Q: The target is a tyrosine specific protein phosphatases domain-containing protein from Actinomycetota.

Target sequence: MNNAHLEAPTYEVYYPTTLWSEILPGLWQGGTEDFDVVRYGNGNSGVTKKDFDFVATLYASANPVDWFVHEMRFGFYDHDMNDFEVEALRDIVRITHSQWKSGNRVLVRCQAGLNRSGLVMALVLIREGYTAADAIQLIRSQRGNAALCNSTFERWLLQTDVECWRN

Starting nanobody: QVQLVETGGGLVQPGGSLRLSCTASGFSISSYPVTWYRQAPGKQRELVAVIGSSGGPPNYTDSVRGRFTISRDNTKNMVYLQMNSLKPEDTAVYYCNVVGSNSWGQGTQVTVSS

This is the structural model for those sequences.
């Protein structure tokens, strides 16, 4: 029988119980441990080559990943989008998608692993060829319905010209 | 009432083939991505294959890429998993699921043994 640990709250927001969730094979979305941040002076990252080959880090306070992990870092705010942030996302999405398609294990992370990482993950899925609706549904299925709870990000994703992300 | 029923499992020798079917009732699967998962005894359920509703290509876990093919037939409200070159490591209960469905079916047992 089914031994899934995921519970479906009827009237509640469901949050992930794990740091990282696999959205598609080899493509992960996640957060950052409270102790794995620069301001605590901890130089040892919890993200190593044991776990991932490439990481897109969207939370500026996260410690850099371990030496042998490829990392692309771009912090942005978990609210309104501006033109500068959108332009930077084009490169982040293109590079992240390329890393994944080459066979690398990829993590897209932010602080909680819900909204900023959900936005970038959705754009990577759109680049892969999923509709925006499919991307949002996949993310929420794998990481919980709190993912992409930022309605500004969700609305923006549903309105974006998907072809701009696939070129 | 959303319901997904998995069929097509069975006992097969290494190198053999099976085709699993996922039949949806109570709703149309045409608007949803569909996933196949599997769970071996004593292990966590793992994602095997994903197919998007209309635009996304199929995606597979590394251990099955090249051997398994996910497909859908929206007119029959069905999704399939064609499994070729089966290995003992593929032995598991296989489940299909759609995004937003929190109900899991009984699954279908696949056993690969000589």
């Amino acid at each position: 029988m089914n031994n899934a640990h995921l519970e479906a709250p009827t009237y509640e927001v469901y949050y992930p119980t794990t740091l990282w969730s696999e959205i598609l094979p080899g493509l992960w979305q996640g957060g950052t441990e409270d102790f794995d941040v620069v301001r605590y002076g901890n130089g040892n990252s919890g993200v190593t080559k044991k776990d991932f080959d490439f990481v897109a880090t969207l939370y500026a306070s996260a410690n850099p990943v371990d030496w042998f992990v490829h990392e692309m870092r771009f912090g942005f705010y978990d609210h309104d989008m501006n033109d500068f942030e959108v332009e930077a996302l084009r490169d982040i999405v293109r590079i992240t998608h390329s890393q994944w398609k080459s066979g690398n294990r990829v993590l897209v992370r932010c602080q909680a692993g819900l909204n900023r990482s959900g936005l970038v993950m959705a754009l990577v899925l759109i680049r892969e060829g999923y509709t925006a609706a499919d991307a949002i549904q996949l993310i929420r299925s794998q990481r919980g319905n709190a993912a992409l709870c930022n309605s500004t990000f969700e609305r923006w994703l549903l309105q974006t010209d998907v072809e701009c992300w696939r070129n | 009432q959303v319901q997904l029923v998995e069929t097509g499992g069975g006992l097969v020798q290494p190198g053999g083939s099976l085709r699993l079917s996922c039949t949806a009732s109570g709703f149309s699967i045409s608007s949803y991505p569909v996933t196949w998962y599997r769970q071996a005894p004593g292990k966590q359920r793992e994602l095997v294959a994903v197919i998007g509703s209309s635009g996304g290509p199929p995606n597979y876990t590394d251990s099955v890429r090249g051997r398994f093919t996910i497909s859908r037939d929206n007119t029959k409200n069905m999704v399939y998993l064609q499994m070729n070159s089966l290995k003992p490591e593929d032995t598991a209960v296989y489940y299909c699921n759609v995004v937003g469905s929190n109900s899991w079916g009984q699954g279908t047992q696949v056993t690969v043994s000589s």

A: All structures and effects on binding here are a prediction model's presumably reasonable guesses, not measurements.

Q: The first round tries P33→V in the binder's CDR1. What happens?

A: The proline rests against target D134, Q137 and L138. Predicted binding is improved, making this the running best. Valine keeps only the D134 contact, while binder P57 meets target G129 and binder G56 loses its hydrogen bond there. These contacts do not explain the gain.

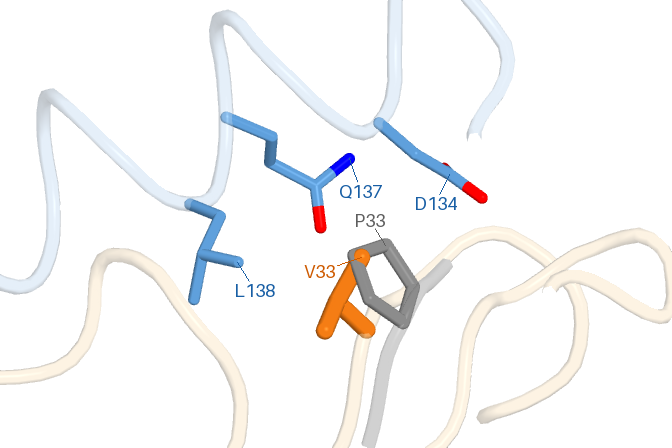
P33→V beside target D134, Q137 and L138, with the old side chain gray, the new one orange and target residues blue. In every panel, a dashed line is a polar contact in that particular model; a bond that most other predictions lack is treated as absent in the text.

Q: What about S53→T + G56→S in CDR2, with N102→S in CDR3?

A: S53 hydrogen-bonds to target D134; G56 and N102 graze target G129 and Y14, respectively. The trio outperforms in silico and is kept. In a shifted pose, T53 adds packing on D134, and S102 sits against Y14. S56 contacts target Y130 and hydrogen-bonds to D134 and the T131 backbone. Its new hydroxyl may help, but no mutation is isolated.

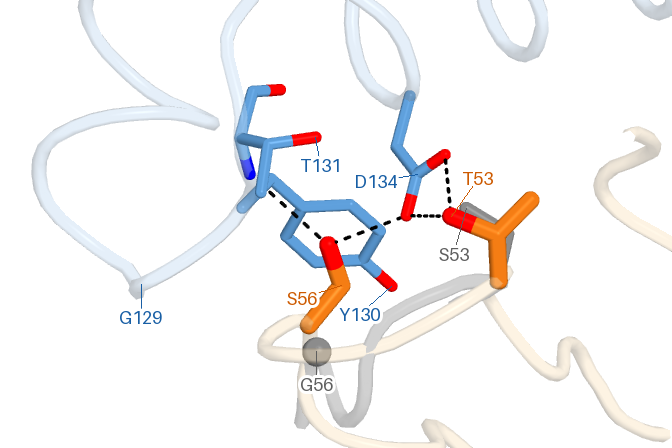
G56→S + S53→T near target G129, Y130, T131 and D134.

Q: And Y32→A in CDR1?

A: The tyrosine only brushes target L6 and Q137. Predicted binding is essentially unchanged, so Y32 stays. Alanine still skims Q137, suggesting the ring contributes little.

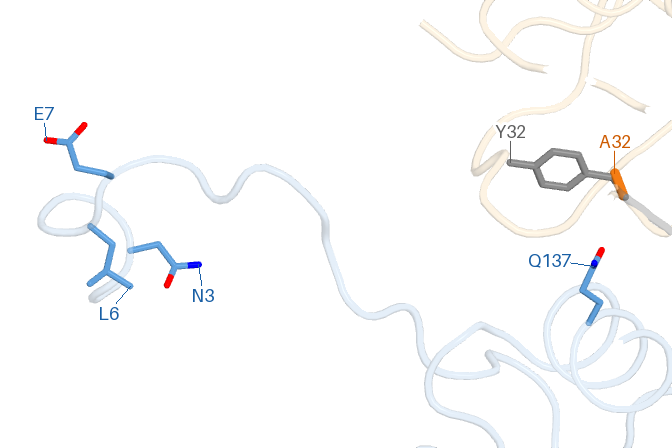
Y32→A with target N3, L6, E7 and Q137.

Q: How does S31→L + S56→T + S102→F fare?

A: In CDR1, the S31 backbone bonds to target Q137; S56 bonds to target T131 and D134, and S102 touches target Y14. This is a poorer predicted binder and is dropped. F102 still meets Y14, but L31 has no lasting contact and T56 bonds to the target's G129 backbone instead. Losing the earlier hydrogen bonds may be the cost.

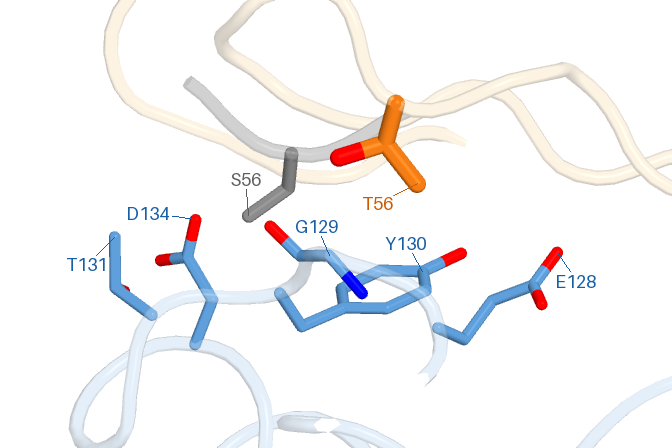
S56→T among target E128, G129, Y130, T131 and D134.

Q: What comes of V33→L + S56→G + S102→N?

A: V33 now contacts target D134, Q137 and L138, and both serines have the partners just described. Predicted binding is sharply reduced, so the running best stands. L33 additionally reaches target Y130, but G56 and N102 disengage as the pose moves. Either leucine's bulk or the missing serines could be responsible.

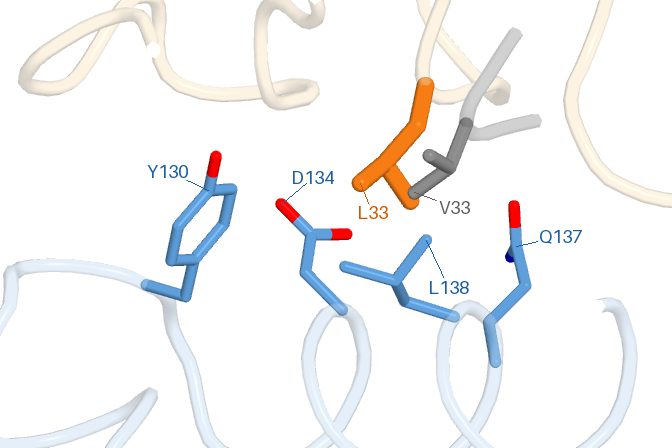
V33→L against target Y130, D134, Q137 and L138.

Q: And S102→A alone?

A: The serine lies against target Y14. The variant performs about equally in silico and is not adopted. Alanine gives up that contact, which therefore seems dispensable.

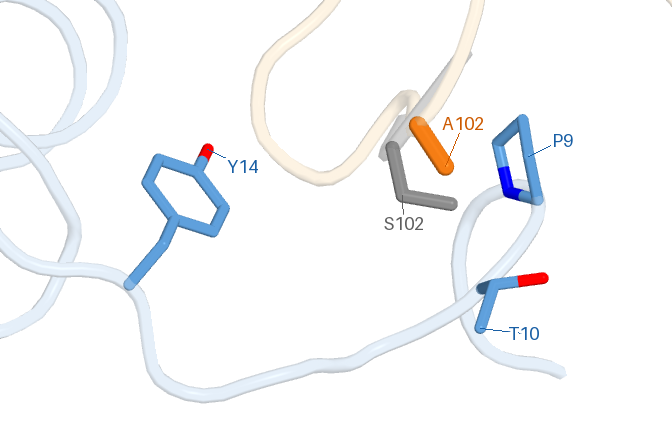
S102→A near target P9, T10 and Y14.

Q: What does T53→V + S56→T do?

A: Both old residues hydrogen-bond to target D134. The pair is expected to hurt and is left behind. The binder shifts, V53 scarcely reaches D134, and T56 again turns to target G129. Valine has no hydroxyl to offer a carboxylate, so lost bonding to D134 is a plausible cause.

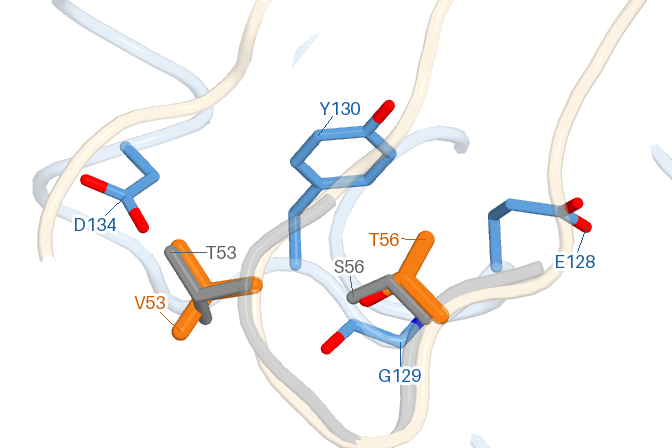
T53→V + S56→T with target E128, G129, Y130 and D134, the old binder overlaid on the new pose.

Q: How about S31→H + G52→R + S56→Q?

A: S31 bonds to target Q137, CDR2's G52 grazes target D134, and S56 bonds to target T131 and D134. The variant underperforms badly in silico and is discarded. H31 keeps its backbone bond and R52 bonds to the target backbone at E128 and G129, but binder Q56 and P57 lose contacts. Larger side chains may displace the loop.

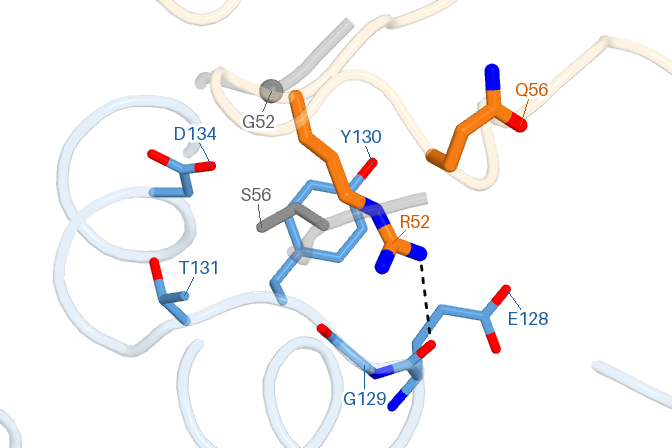
G52→R + S56→Q beside target E128, G129, Y130, T131 and D134.

Q: And G52→L by itself?

A: The glycine makes only glancing contact with target D134. Leucine gives a far poorer predicted binder, so G52 remains. L52 presses on target Y130 and D134, while binder S56 loses its packing there and its bond to target T131. As with arginine, there seems to be too little room for a large side chain.

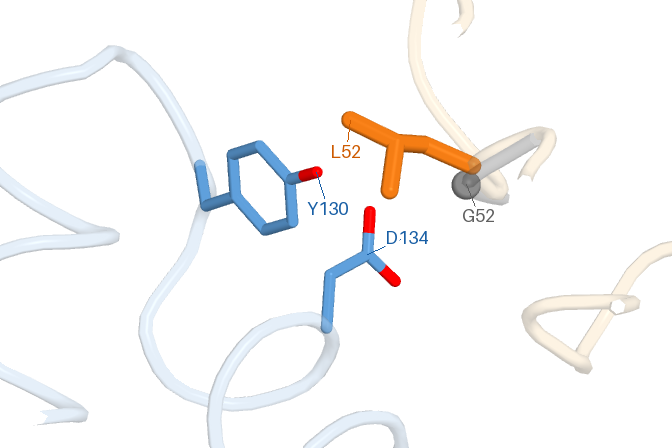
G52→L next to target Y130 and D134.

Q: What follows from T53→S + P58→T + V99→L?

A: T53 bonds to target D134, CDR2's P58 has no regular partner, and CDR3's V99 lies against target Q137, R140 and S141. Predicted binding is improved, and all three enter the running best. S53 keeps the bonds, T58 stays unengaged, and L99 merely brushes S141. In the shifted pose, binder N59 hydrogen-bonds to target E128 and Y130, and binder V50 meets Y130. That reseating may explain the gain, though no single mutation can be credited.

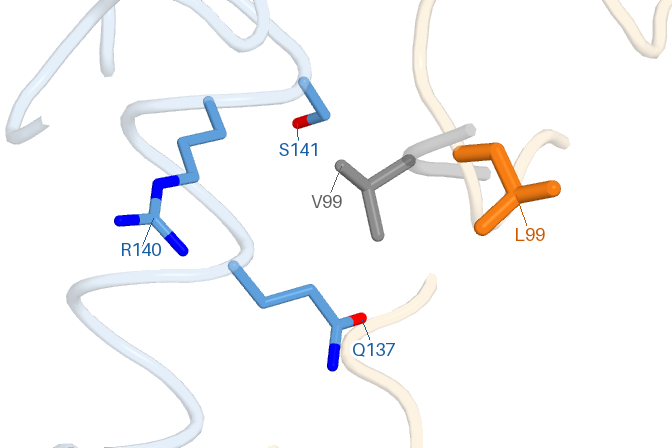
V99→L with target Q137, R140 and S141.

Q: What about S54→T in CDR2?

A: The serine has no consistent target contact. Predicted binding is about the same, and the mutation is not kept. Threonine also finds no partner, which probably explains the tie.

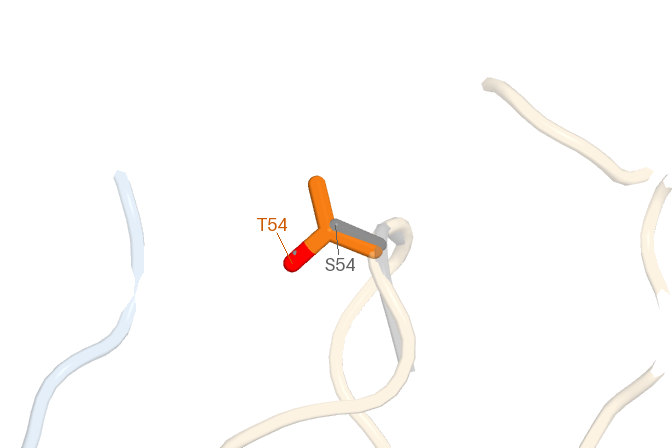
S54→T, with no target residue close enough to draw.

Q: How does V50→T + S53→F + S101→G turn out?

A: CDR2's V50 nestles against target L24 and Y130, S53 bonds to target D134, and CDR3's S101 is unengaged. The set is expected to hurt greatly and is dropped. The binder cannot be placed reliably, so new contacts are unknown. Adding polarity at a hydrophobic contact and removing the hydroxyl facing D134 are both suspects.

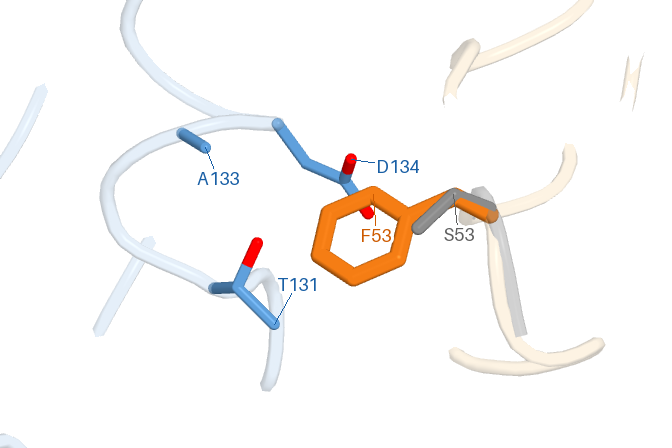
S53→F near target T131, A133 and D134, the variant overlaid on the earlier pose.

Q: And G52→F + S53→G + N59→F, all in CDR2?

A: G52 skims target Y130 and D134, and S53 bonds to D134. N59 touches target L24 and W100 and bonds to E128 and Y130. Predicted binding is greatly reduced, leaving the running best in place. No trustworthy pose emerges; crowding at 52 and lost side-chain hydrogen bonds are possible reasons.

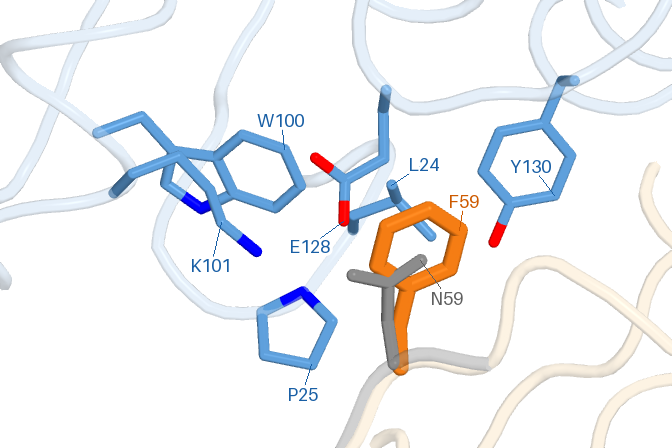
N59→F amid target L24, P25, W100, K101, E128 and Y130, the variant overlaid on the earlier pose.

Q: What happens with V34→M + S54→T?

A: Neither V34, in CDR1, nor S54 holds a target contact. Together the mutations outperform in silico and are carried forward. M34 stays off the interface, and T54 grazes target T131. Binder L99 gains packing and a backbone bond with target Q137, while binder S31, Y37 and T61 lose contacts. Since S54→T alone is neutral, methionine may act indirectly, by itself or with T54.

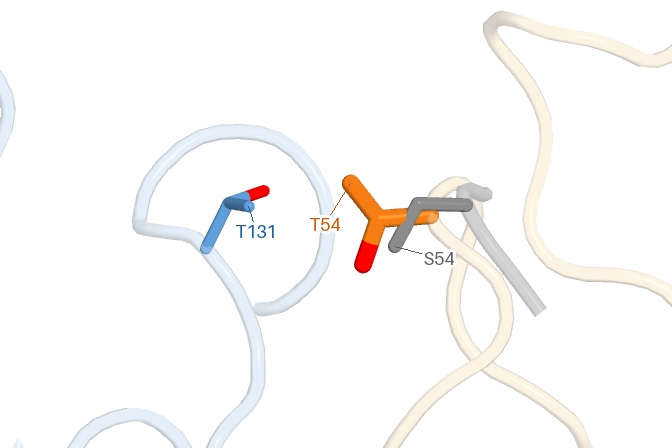
S54→T beside target T131.

Q: What of Y32→Q + S53→H + V98→S?

A: Y32 and CDR3's V98 lightly touch target Q137, and S53 bonds to target D134. This is a much poorer predicted binder and is set aside. S98 loses touch, yet Q32 bonds to Q137, and H53 keeps the D134 bonds while reaching target T131. The contacts do not account for the drop.

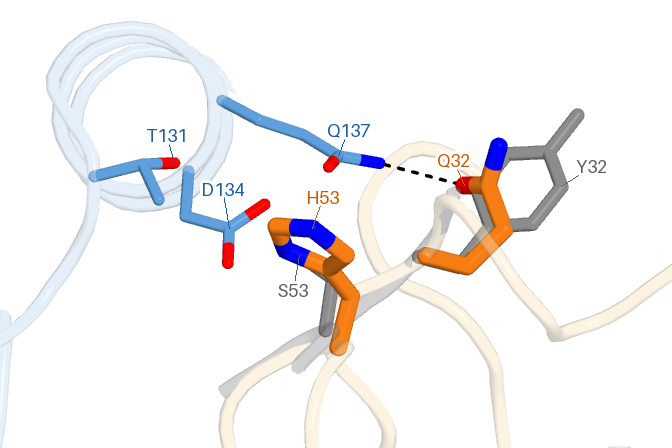
S53→H + Y32→Q with target T131, D134 and Q137.

Q: And L99→V?

A: The leucine covers target Q137, L138 and S141. Predicted binding is effectively unchanged, so L99 stays. Valine still rests on Q137 and S141, and binder V33 picks up L138, perhaps compensating.

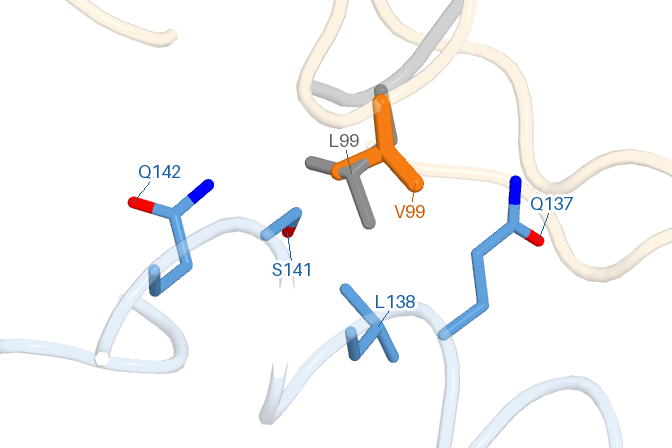
L99→V against target Q137, L138, S141 and Q142.

Q: How does S53→D + S56→T + L99→F do?

A: S53 bonds to target D134, S56 by now only grazes target G129, and L99 lies along the target helix around Q137. The combination underperforms severely in silico and is rejected. Its placement is too uncertain to read contacts, but aspartate could repel D134, and phenylalanine might crowd the helix.

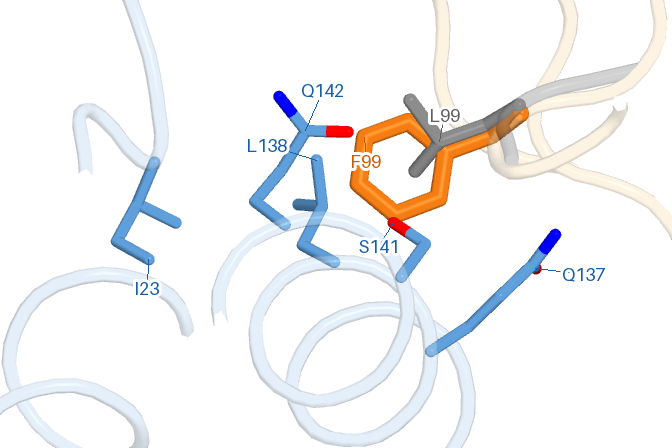
L99→F near target I23, Q137, L138, S141 and Q142, the variant overlaid on the earlier pose.

Q: Which design is best overall?

A: The one carrying P33→V + V34→M + S54→T + G56→S + P58→T + V99→L + N102→S. It is a far better predicted binder than the start, with a confidently modelled interface.

Final sequence: QVQLVETGGGLVQPGGSLRLSCTASGFSISSYVMTWYRQAPGKQRELVAVIGSTGSPTNYTDSVRGRFTISRDNTKNMVYLQMNSLKPEDTAVYYCNVLGSSSWGQGTQVTVSS

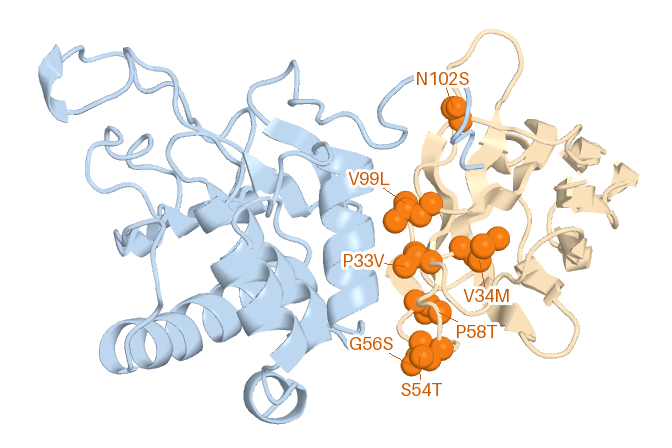
The whole final complex, target pale blue and binder pale orange, with side chains that differ from the start as orange spheres.

Q: What does this target want from a binder?

A: The predictions favor a compact CDR2: glycine at 52, serine or threonine at 53 to bond with target D134, P57 against target E128 to Y130, and N59 bonding to E128 and Y130. Modest hydrophobic side chains suit the rest, with V33 and leucine or valine at 99 on the target helix spanning D134 to S141, V50 on target L24, and framework L47 on target P25. Binder M34 paired with T54 is also favored, despite little direct contact.

The predictions argue most clearly against bulk at 52. Replacing S56, putting a large, acidic or nonpolar residue at 53, or placing phenylalanine at 59 or 99 also looks unfavorable, though that evidence comes only from combined mutations.